Varying a Helical Minibinder Against a DinB Superfamily Protein

The starting design was a 72-residue minibinder that laid two helices against a largely helical surface of its target, a DinB superfamily protein from Ferrimicrobium.

Target sequence: MGAEALSQLFVEAFARFNAAVAEVNADSSTAPDPETGEQWDLAHLLGHVSEMLEYWLVEVLRVLAHGPDEPFGRLKRSPERLIRIDQSSRLTVPELRQEIDLRAAASIDLCRILTPAQLNKRGDHPKRGSMTVEAIITEFGIEHLKEHAAQLQSLR

Starting binder sequence: SDEDLRMLRRMEKNITELAIKMIIAVLKFANKDDDGENEEVANELLSGVFEIVENLMKRFEELKKKVEEKEQ

Co-folded model of the target and the binder:
């Protein structure tokens, strides 16, 4: 997949996400997780999206800067992620949307400028193994946005 | 205080976003050069910028922990 096609997929995913946010009931929350009982209000969900965009964008840039098979995704998964989501959710909904807009724009700009060689550079994920930059962007950027857009639409 | 933590997060995020823009600009510089002459310089700049960002992120995590501990 070329850089332009990848960036277009990101644009479409982000447009879908924004449309879902604009129509969501600000007072709605996720259904309780059947296993944990966890419920997120809109600010926590947006905080998670904002945190994930920053995290994986920085990890993609780490892989690009340091050459082949660079370890990425080394941030601790459980308590530190939850703490960061909680901290981000203390921002207002407009502030979170502005953050997400800026980070998505940066991700799209990155996609547009990547060469085939850069897209094929590989990082080593501790659980998923070797992933190309293209796969990292697709899974942790594009598909993650689409997943949460669908989640927001179910809260309408 | 919650206000202090919120301020620290905003500062951290603003610096990180600026660094990402700088890295993207360096990649654009590298990608203009068909002969690859810019690529080695760009890689050195990318490494330097990334190390600075990583150190700042660690510093912000330490400061956030100290602020949280003082509230106890």
């Amino acid at each position: 997949m070329g850089a332009e096609a990848l960036s277009q997929l990101f644009v479409e995913a982000f447009a879908r996400f924004n449309a879902a946010v604009a129509e969501v009931n600000a007072d709605s929350s996720t259904a309780p997780d059947p296993e944990t009982g966890e419920q997120w209000d809109l600010a926590h969900l947006l905080g998670h999206v904002s945190e994930m965009l920053e995290y994986w964008l920085v990890e993609v840039l780490r892989v690009l800067a340091h050459g082949p098979d660079e370890p990425f995704g080394r941030l601790k998964r459980s308590p530190e992620r939850l703490i960061r989501i909680d901290q981000s959710s203390r921002l207002t909904v407009p502030e979170l949307r502005q953050e997400i807009d800026l980070r998505a724009a940066a991700s799209i700009d990155l996609c547009r400028i990547l060469t085939p060689a850069q897209l094929n550079k590989r990082g080593d994920h501790p659980k998923r193994g070797s992933m190309t930059v293209e796969a990292i962007i697709t899974e942790f950027g594009i598909e993650h946005l689409k997943e949460h857009a669908a989640q927001l639409q179910s809260l309408r | 205080s919650d206000e202090d933590l919120r301020m620290l997060r905003r500062m951290e995020k603003n610096i990180t976003e600026l660094a990402i823009k700088m890295i993207i600009a360096v990649l654009k510089f590298a990608n203009k050069d068909d002969d690859g002459e810019n690529e080695e310089v760009a890689n050195e700049l990318l490494s330097g910028v990334f190390e600075i960002v990583e150190n700042l992120m660690k510093r912000f995590e330490e400061l956030k922990k100290k602020v949280e501990e003082k509230e106890q």

Along the binder's first helix, Ile20, Ile23 and Ile24 covered the target's nonpolar Leu57, Val58, Leu61 and Ala106, while Asn31 hydrogen-bonded to target Gln118 and the Ile113 backbone. From the second helix, Leu46 rested on target Ala65, and Phe50 on Arg62 and His66. Salt bridges flanked this core. All structures, and the effects of each sequence change, were computed rather than measured. Each variant was made from the best design so far, called the parent sequence.

As a result of I24H/E68A, predicted affinity decreased. Binder Ile24 had rested on target Ala106, and Glu68 had hydrogen-bonded to target Gln87, but the variant could not be placed reliably. A polar imidazole may have suited the nonpolar patch poorly, although neither change was tested alone.

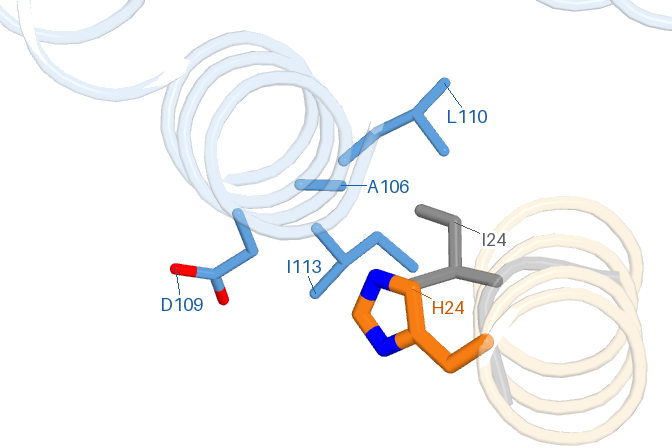
I24H near target Ala106, Asp109, Leu110 and Ile113, with the old side chain gray, the new one orange and target residues blue. Dashes in these pictures mark polar contacts in a single prediction; the text goes by what most predictions agree on, which may be fewer bonds.

Judged against the parent sequence, D2W conferred no appreciable change in predicted binding. The binder traded a salt bridge with target Arg90 for tryptophan packing on the same residue, suggesting that the charge pair was replaceable.

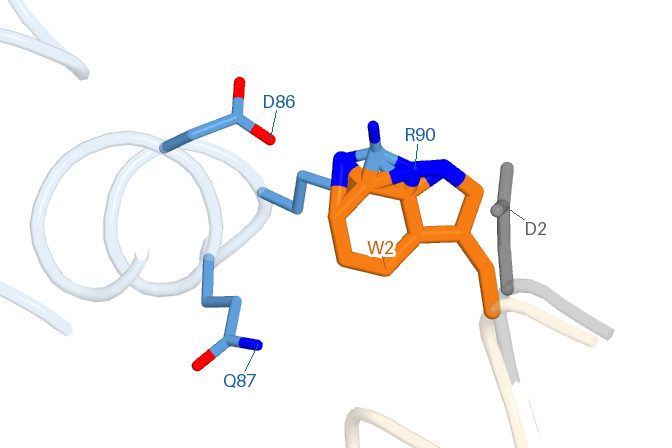
D2W beside target Asp86, Gln87 and Arg90.

The E17A variant was predicted to be an equivalent binder. Shortening binder Glu17 removed its contact with target Leu102, which apparently had contributed little.

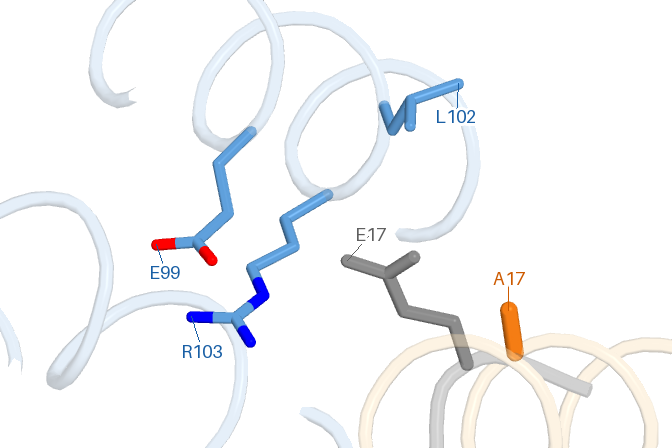
E17A with target Glu99, Leu102 and Arg103.

When R9S/E71M was examined, modelled binding was essentially unaffected. Serine gave up the packing and hydrogen bond that binder Arg9 had made with target Gln87, so these seemed dispensable. Binder position 71 made no lasting contact as either residue.

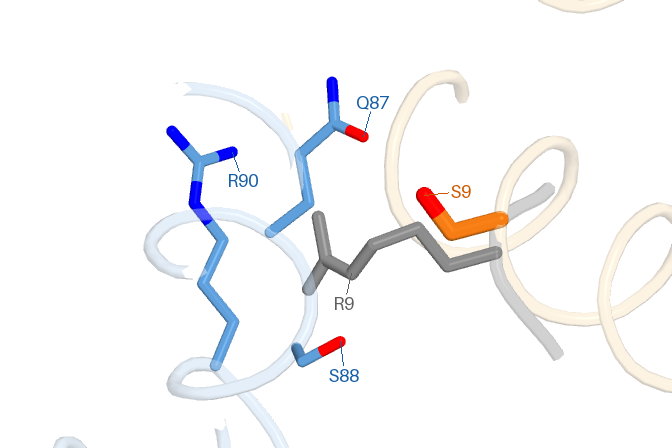
R9S near target Gln87, Ser88 and Arg90.

The computed effect of R10Q/E68T on binding was neutral. Binder Gln10 lost the arginine's packing on target Leu91 and salt bridge to Glu95, and Thr68 only grazed target Gln87, formerly a hydrogen-bond partner. Binder Arg6 took over the pairing with Glu95, perhaps compensating.

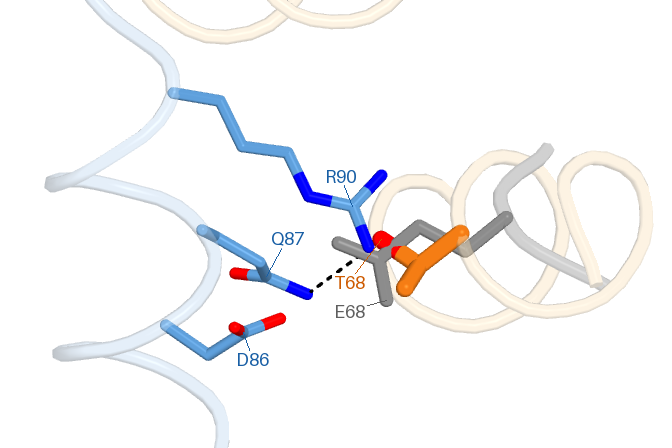
E68T near target Asp86, Gln87 and Arg90, with the old binder laid onto the new pose.

The R9T/E17R variant was assessed as beneficial for predicted binding. Binder position 9 exchanged target Gln87 for Leu91, a reasonable partner for threonine's methyl group. Arg17 kept the contact with target Leu102, despite approaching the like-charged Arg103. Elsewhere, binder Glu12 formed a salt bridge with target Arg84, and Lys13 settled against target Ser88 and Leu91. The gain may have reflected this broader fit, and neither change could be credited alone. Both entered the parent sequence.

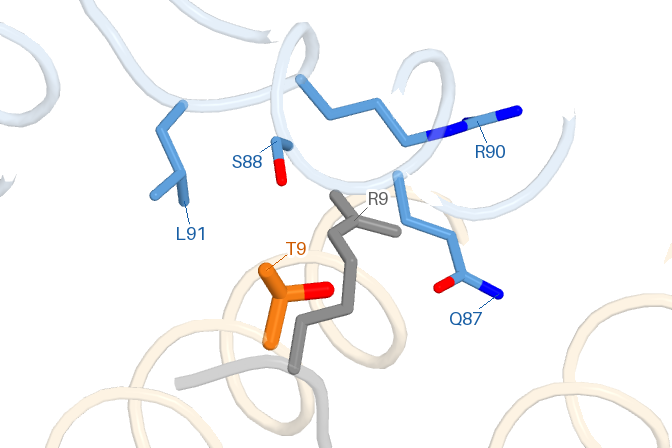
R9T with target Gln87, Ser88, Arg90 and Leu91.

With F50Y, predicted affinity held. The binder's ring still lay against target Val58, Arg62 and His66 and added a hydrogen bond to Arg62. Binder Glu54 lost its salt bridge to that arginine, so one polar interaction may simply have replaced another.

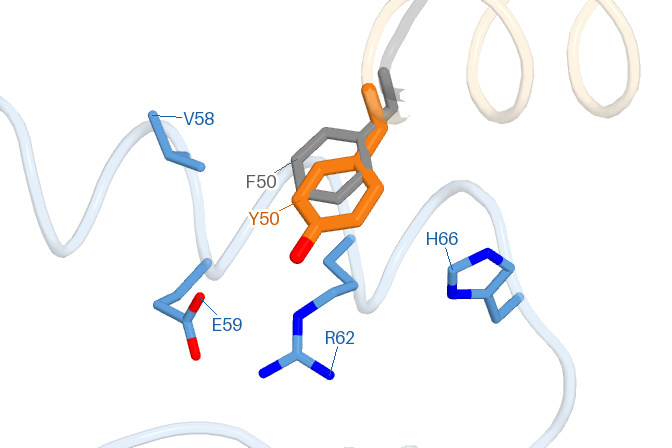
F50Y among target Val58, Glu59, Arg62 and His66.

Relative to the parent sequence, K28A left expected binding about the same. Alanine still touched target Ile113, suggesting that binder position 28 needed neither the length nor the charge of lysine.

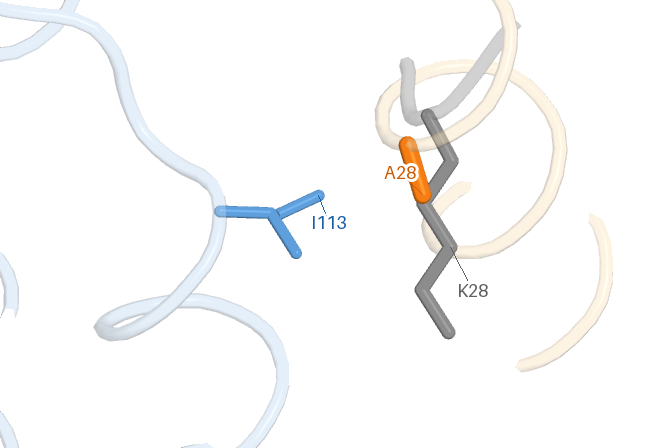
K28A beside target Ile113.

The I24V/K64L variant was predicted to be an impaired binder. The shorter Val24 kept target Leu110 but exchanged Ala106 for Ile113. Binder Leu64 still touched target Gln87 and removed a like-charge approach to Arg84, but could not retain lysine's hydrogen bond to Gln87. Binder Lys13 also lost packing, and Glu61 its salt bridge to target Arg84. Either change could have been responsible.

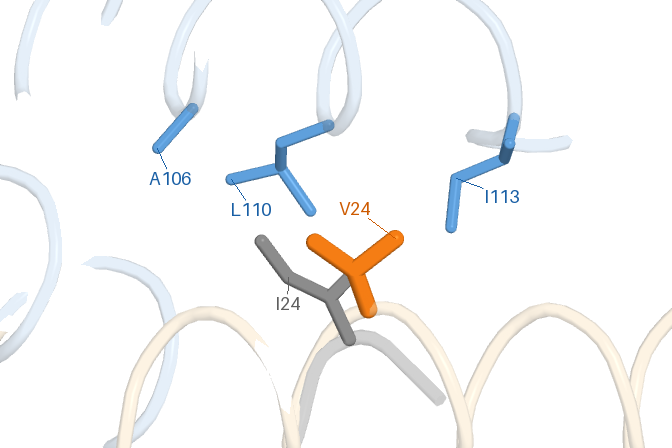
I24V with target Ala106, Leu110 and Ile113.

When D2P/I23T/F50I/E68M was examined, computed binding was largely unaffected. Binder Thr23 still met target Leu61, while Ile50 lay against Leu61 and Arg62, giving up Val58 and His66. Pro2 lost the salt bridge to target Arg90, and Met68 removed a negative charge near target Asp86. Small gains and losses may have cancelled.

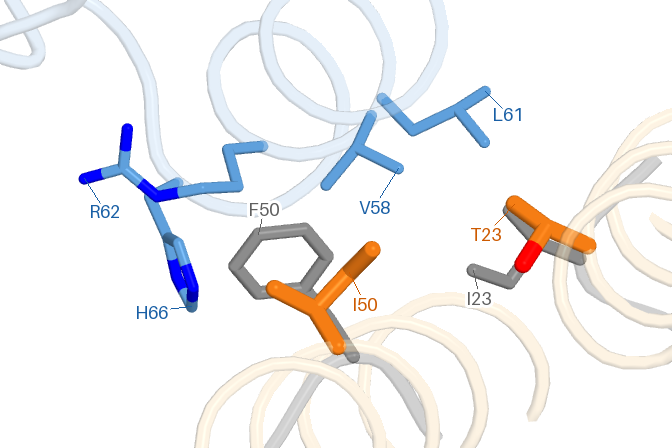
F50I and I23T near target Val58, Leu61, Arg62 and His66.

The effect of K13H was neutral for predicted binding. Binder Lys13 had formed a salt bridge with target Glu54 and hydrogen bonds with Ser50 and Ser88, but lay close to the positive Arg103. Histidine lost those bonds, stayed against Ser88 and hydrogen-bonded to target Glu99. That bond and reduced repulsion plausibly balanced the losses.

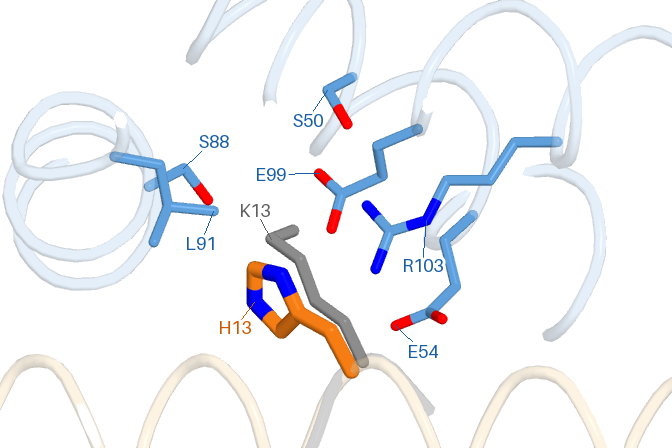
K13H among target Ser50, Glu54, Ser88, Leu91, Glu99 and Arg103.

The I23Q change was judged beneficial for modelled binding. Glutamine lay against target Leu61, as isoleucine had. Binder Asn43 gained contact with target Ala65, while Phe50 left target His66, and Glu12 and Glu61 lost their salt bridges to target Arg84. These contacts did not readily explain the gain. Gln23 was carried forward.

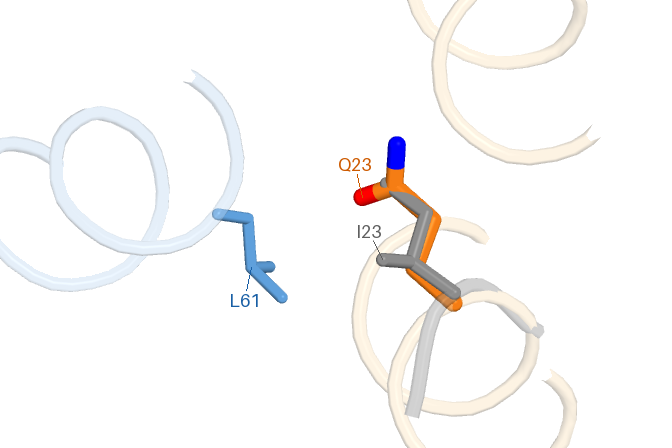
I23Q beside target Leu61.

As a result of K28L/E61Y, predicted affinity fell sharply. Binder Lys28 had rested on target Ile113, and Glu61 had only brushed target Gln87. No dependable binding arrangement emerged for the variant. Branching at position 28 or a bulky ring at 61 might have disturbed the fit, but the cause remained unresolved.

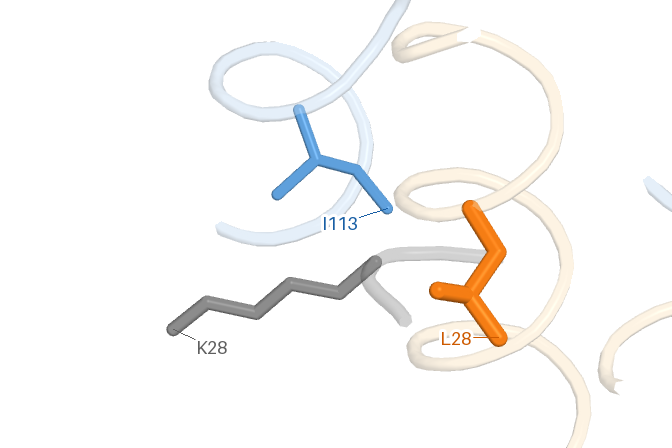
K28L beside target Ile113, with the variant laid onto the earlier design's pose.

Judged against the parent sequence, D2A/L5F/I24L/N31Q conferred greatly diminished predicted binding. Binder Ala2 lost the salt bridge to target Arg90, a loss tolerated earlier, and Phe5 gained packing on Gln87 and Arg90. Leu24 still touched target Ala106 and Leu110, and Gln31 retained the hydrogen bonds to target Gln118 and the Ile113 backbone. The contacts thus left the drop unexplained, although altered side-chain geometry at 24 or 31 was a possibility.

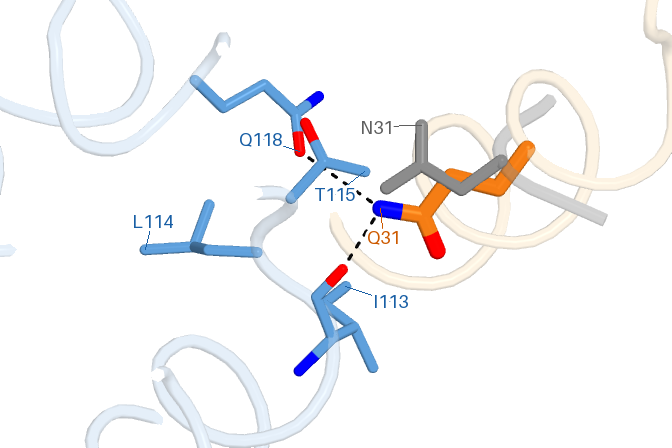
N31Q with target Ile113, Leu114, Thr115 and Gln118.

The K13G/T16Q/N43L/S47R variant was predicted to be an improved binder. Gly13 shed the lysine's polar network, along with its charge near target Arg103. Gln16 lost threonine's hydrogen bonds to target Glu54 and Arg103 but lay across both Glu54 and Val58. On the binder's second helix, Leu43 offered target Ala65 a nonpolar partner, while Arg47 replaced serine's hydrogen bond to target His66 with one to the Ala65 backbone and rested against both residues. Binder Phe50 also reached Ala65. Fuller coverage there may have helped, though no change was isolated. All four entered the parent sequence.

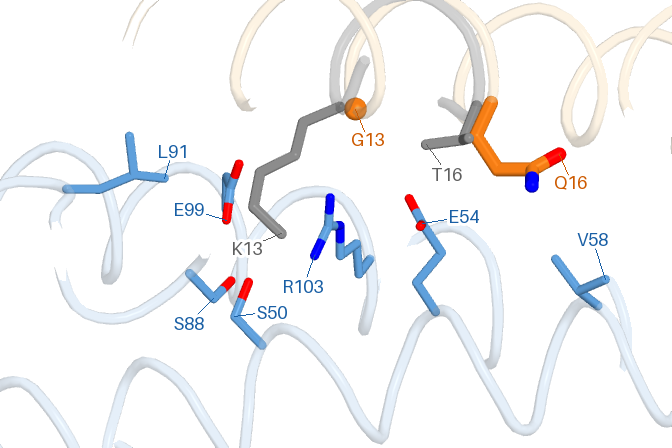
K13G and T16Q among target Ser50, Glu54, Val58, Ser88, Leu91, Glu99 and Arg103.

When L43W was examined, modelled binding was diminished. The binder's tryptophan kept leucine's contact with target Ala65 and added target Leu64. The added contact did not account for the decline, but the large, rigid indole may have fitted less comfortably than leucine.

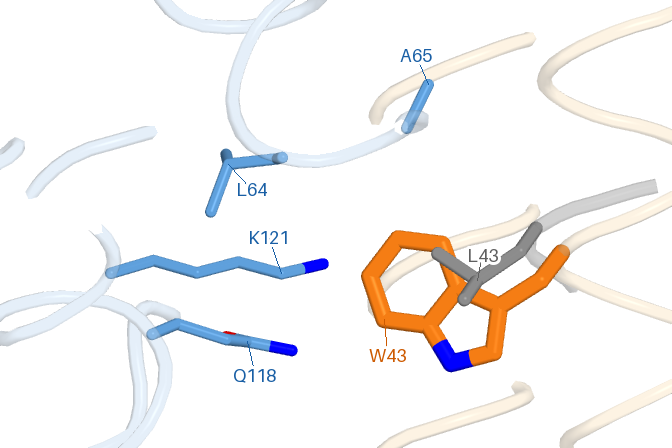
L43W near target Leu64, Ala65, Gln118 and Lys121.

The best design overall carried R9T/K13G/T16Q/E17R/I23Q/N43L/S47R and was predicted to bind far better than the starting design, with a confidently modelled interface.

Final binder sequence: SDEDLRMLTRMEGNIQRLAIKMQIAVLKFANKDDDGENEEVALELLRGVFEIVENLMKRFEELKKKVEEKEQ

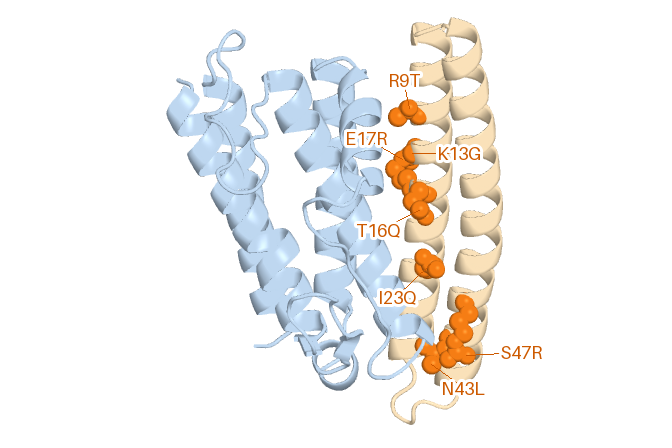
The final complex, with the target pale blue, the binder pale orange and side chains that differ from the start as orange spheres.

Taken together, the predictions favored a nonpolar core, with binder Ile20 on target Leu57, Val58 and Leu61, and Ile24 on Ala106 and Leu110. Binder position 50 accepted phenylalanine, tyrosine or, among other changes, isoleucine beside target Arg62, while glutamine was preferred to isoleucine at 23. The favored combinations placed binder Leu43 and Arg47 around target Ala65, and Gln16 across target Glu54 and Val58, along with Gly13; they also set Thr9 and Arg17 on the first helix. Binder Asn31 supplied hydrogen bonds to target Ile113 and Gln118 from the start and in the final design, whereas the salt bridges from binder positions 2, 10 and 13 appeared replaceable.

The predictions disfavored tryptophan at binder position 43, the K28L/E61Y pair, and every variant that replaced Ile24, although each of those carried other changes. They favored keeping isoleucine there and covering the target's nonpolar surface with side chains of suitable shape, since added bulk or an extra hydrogen bond did not by itself improve expected binding.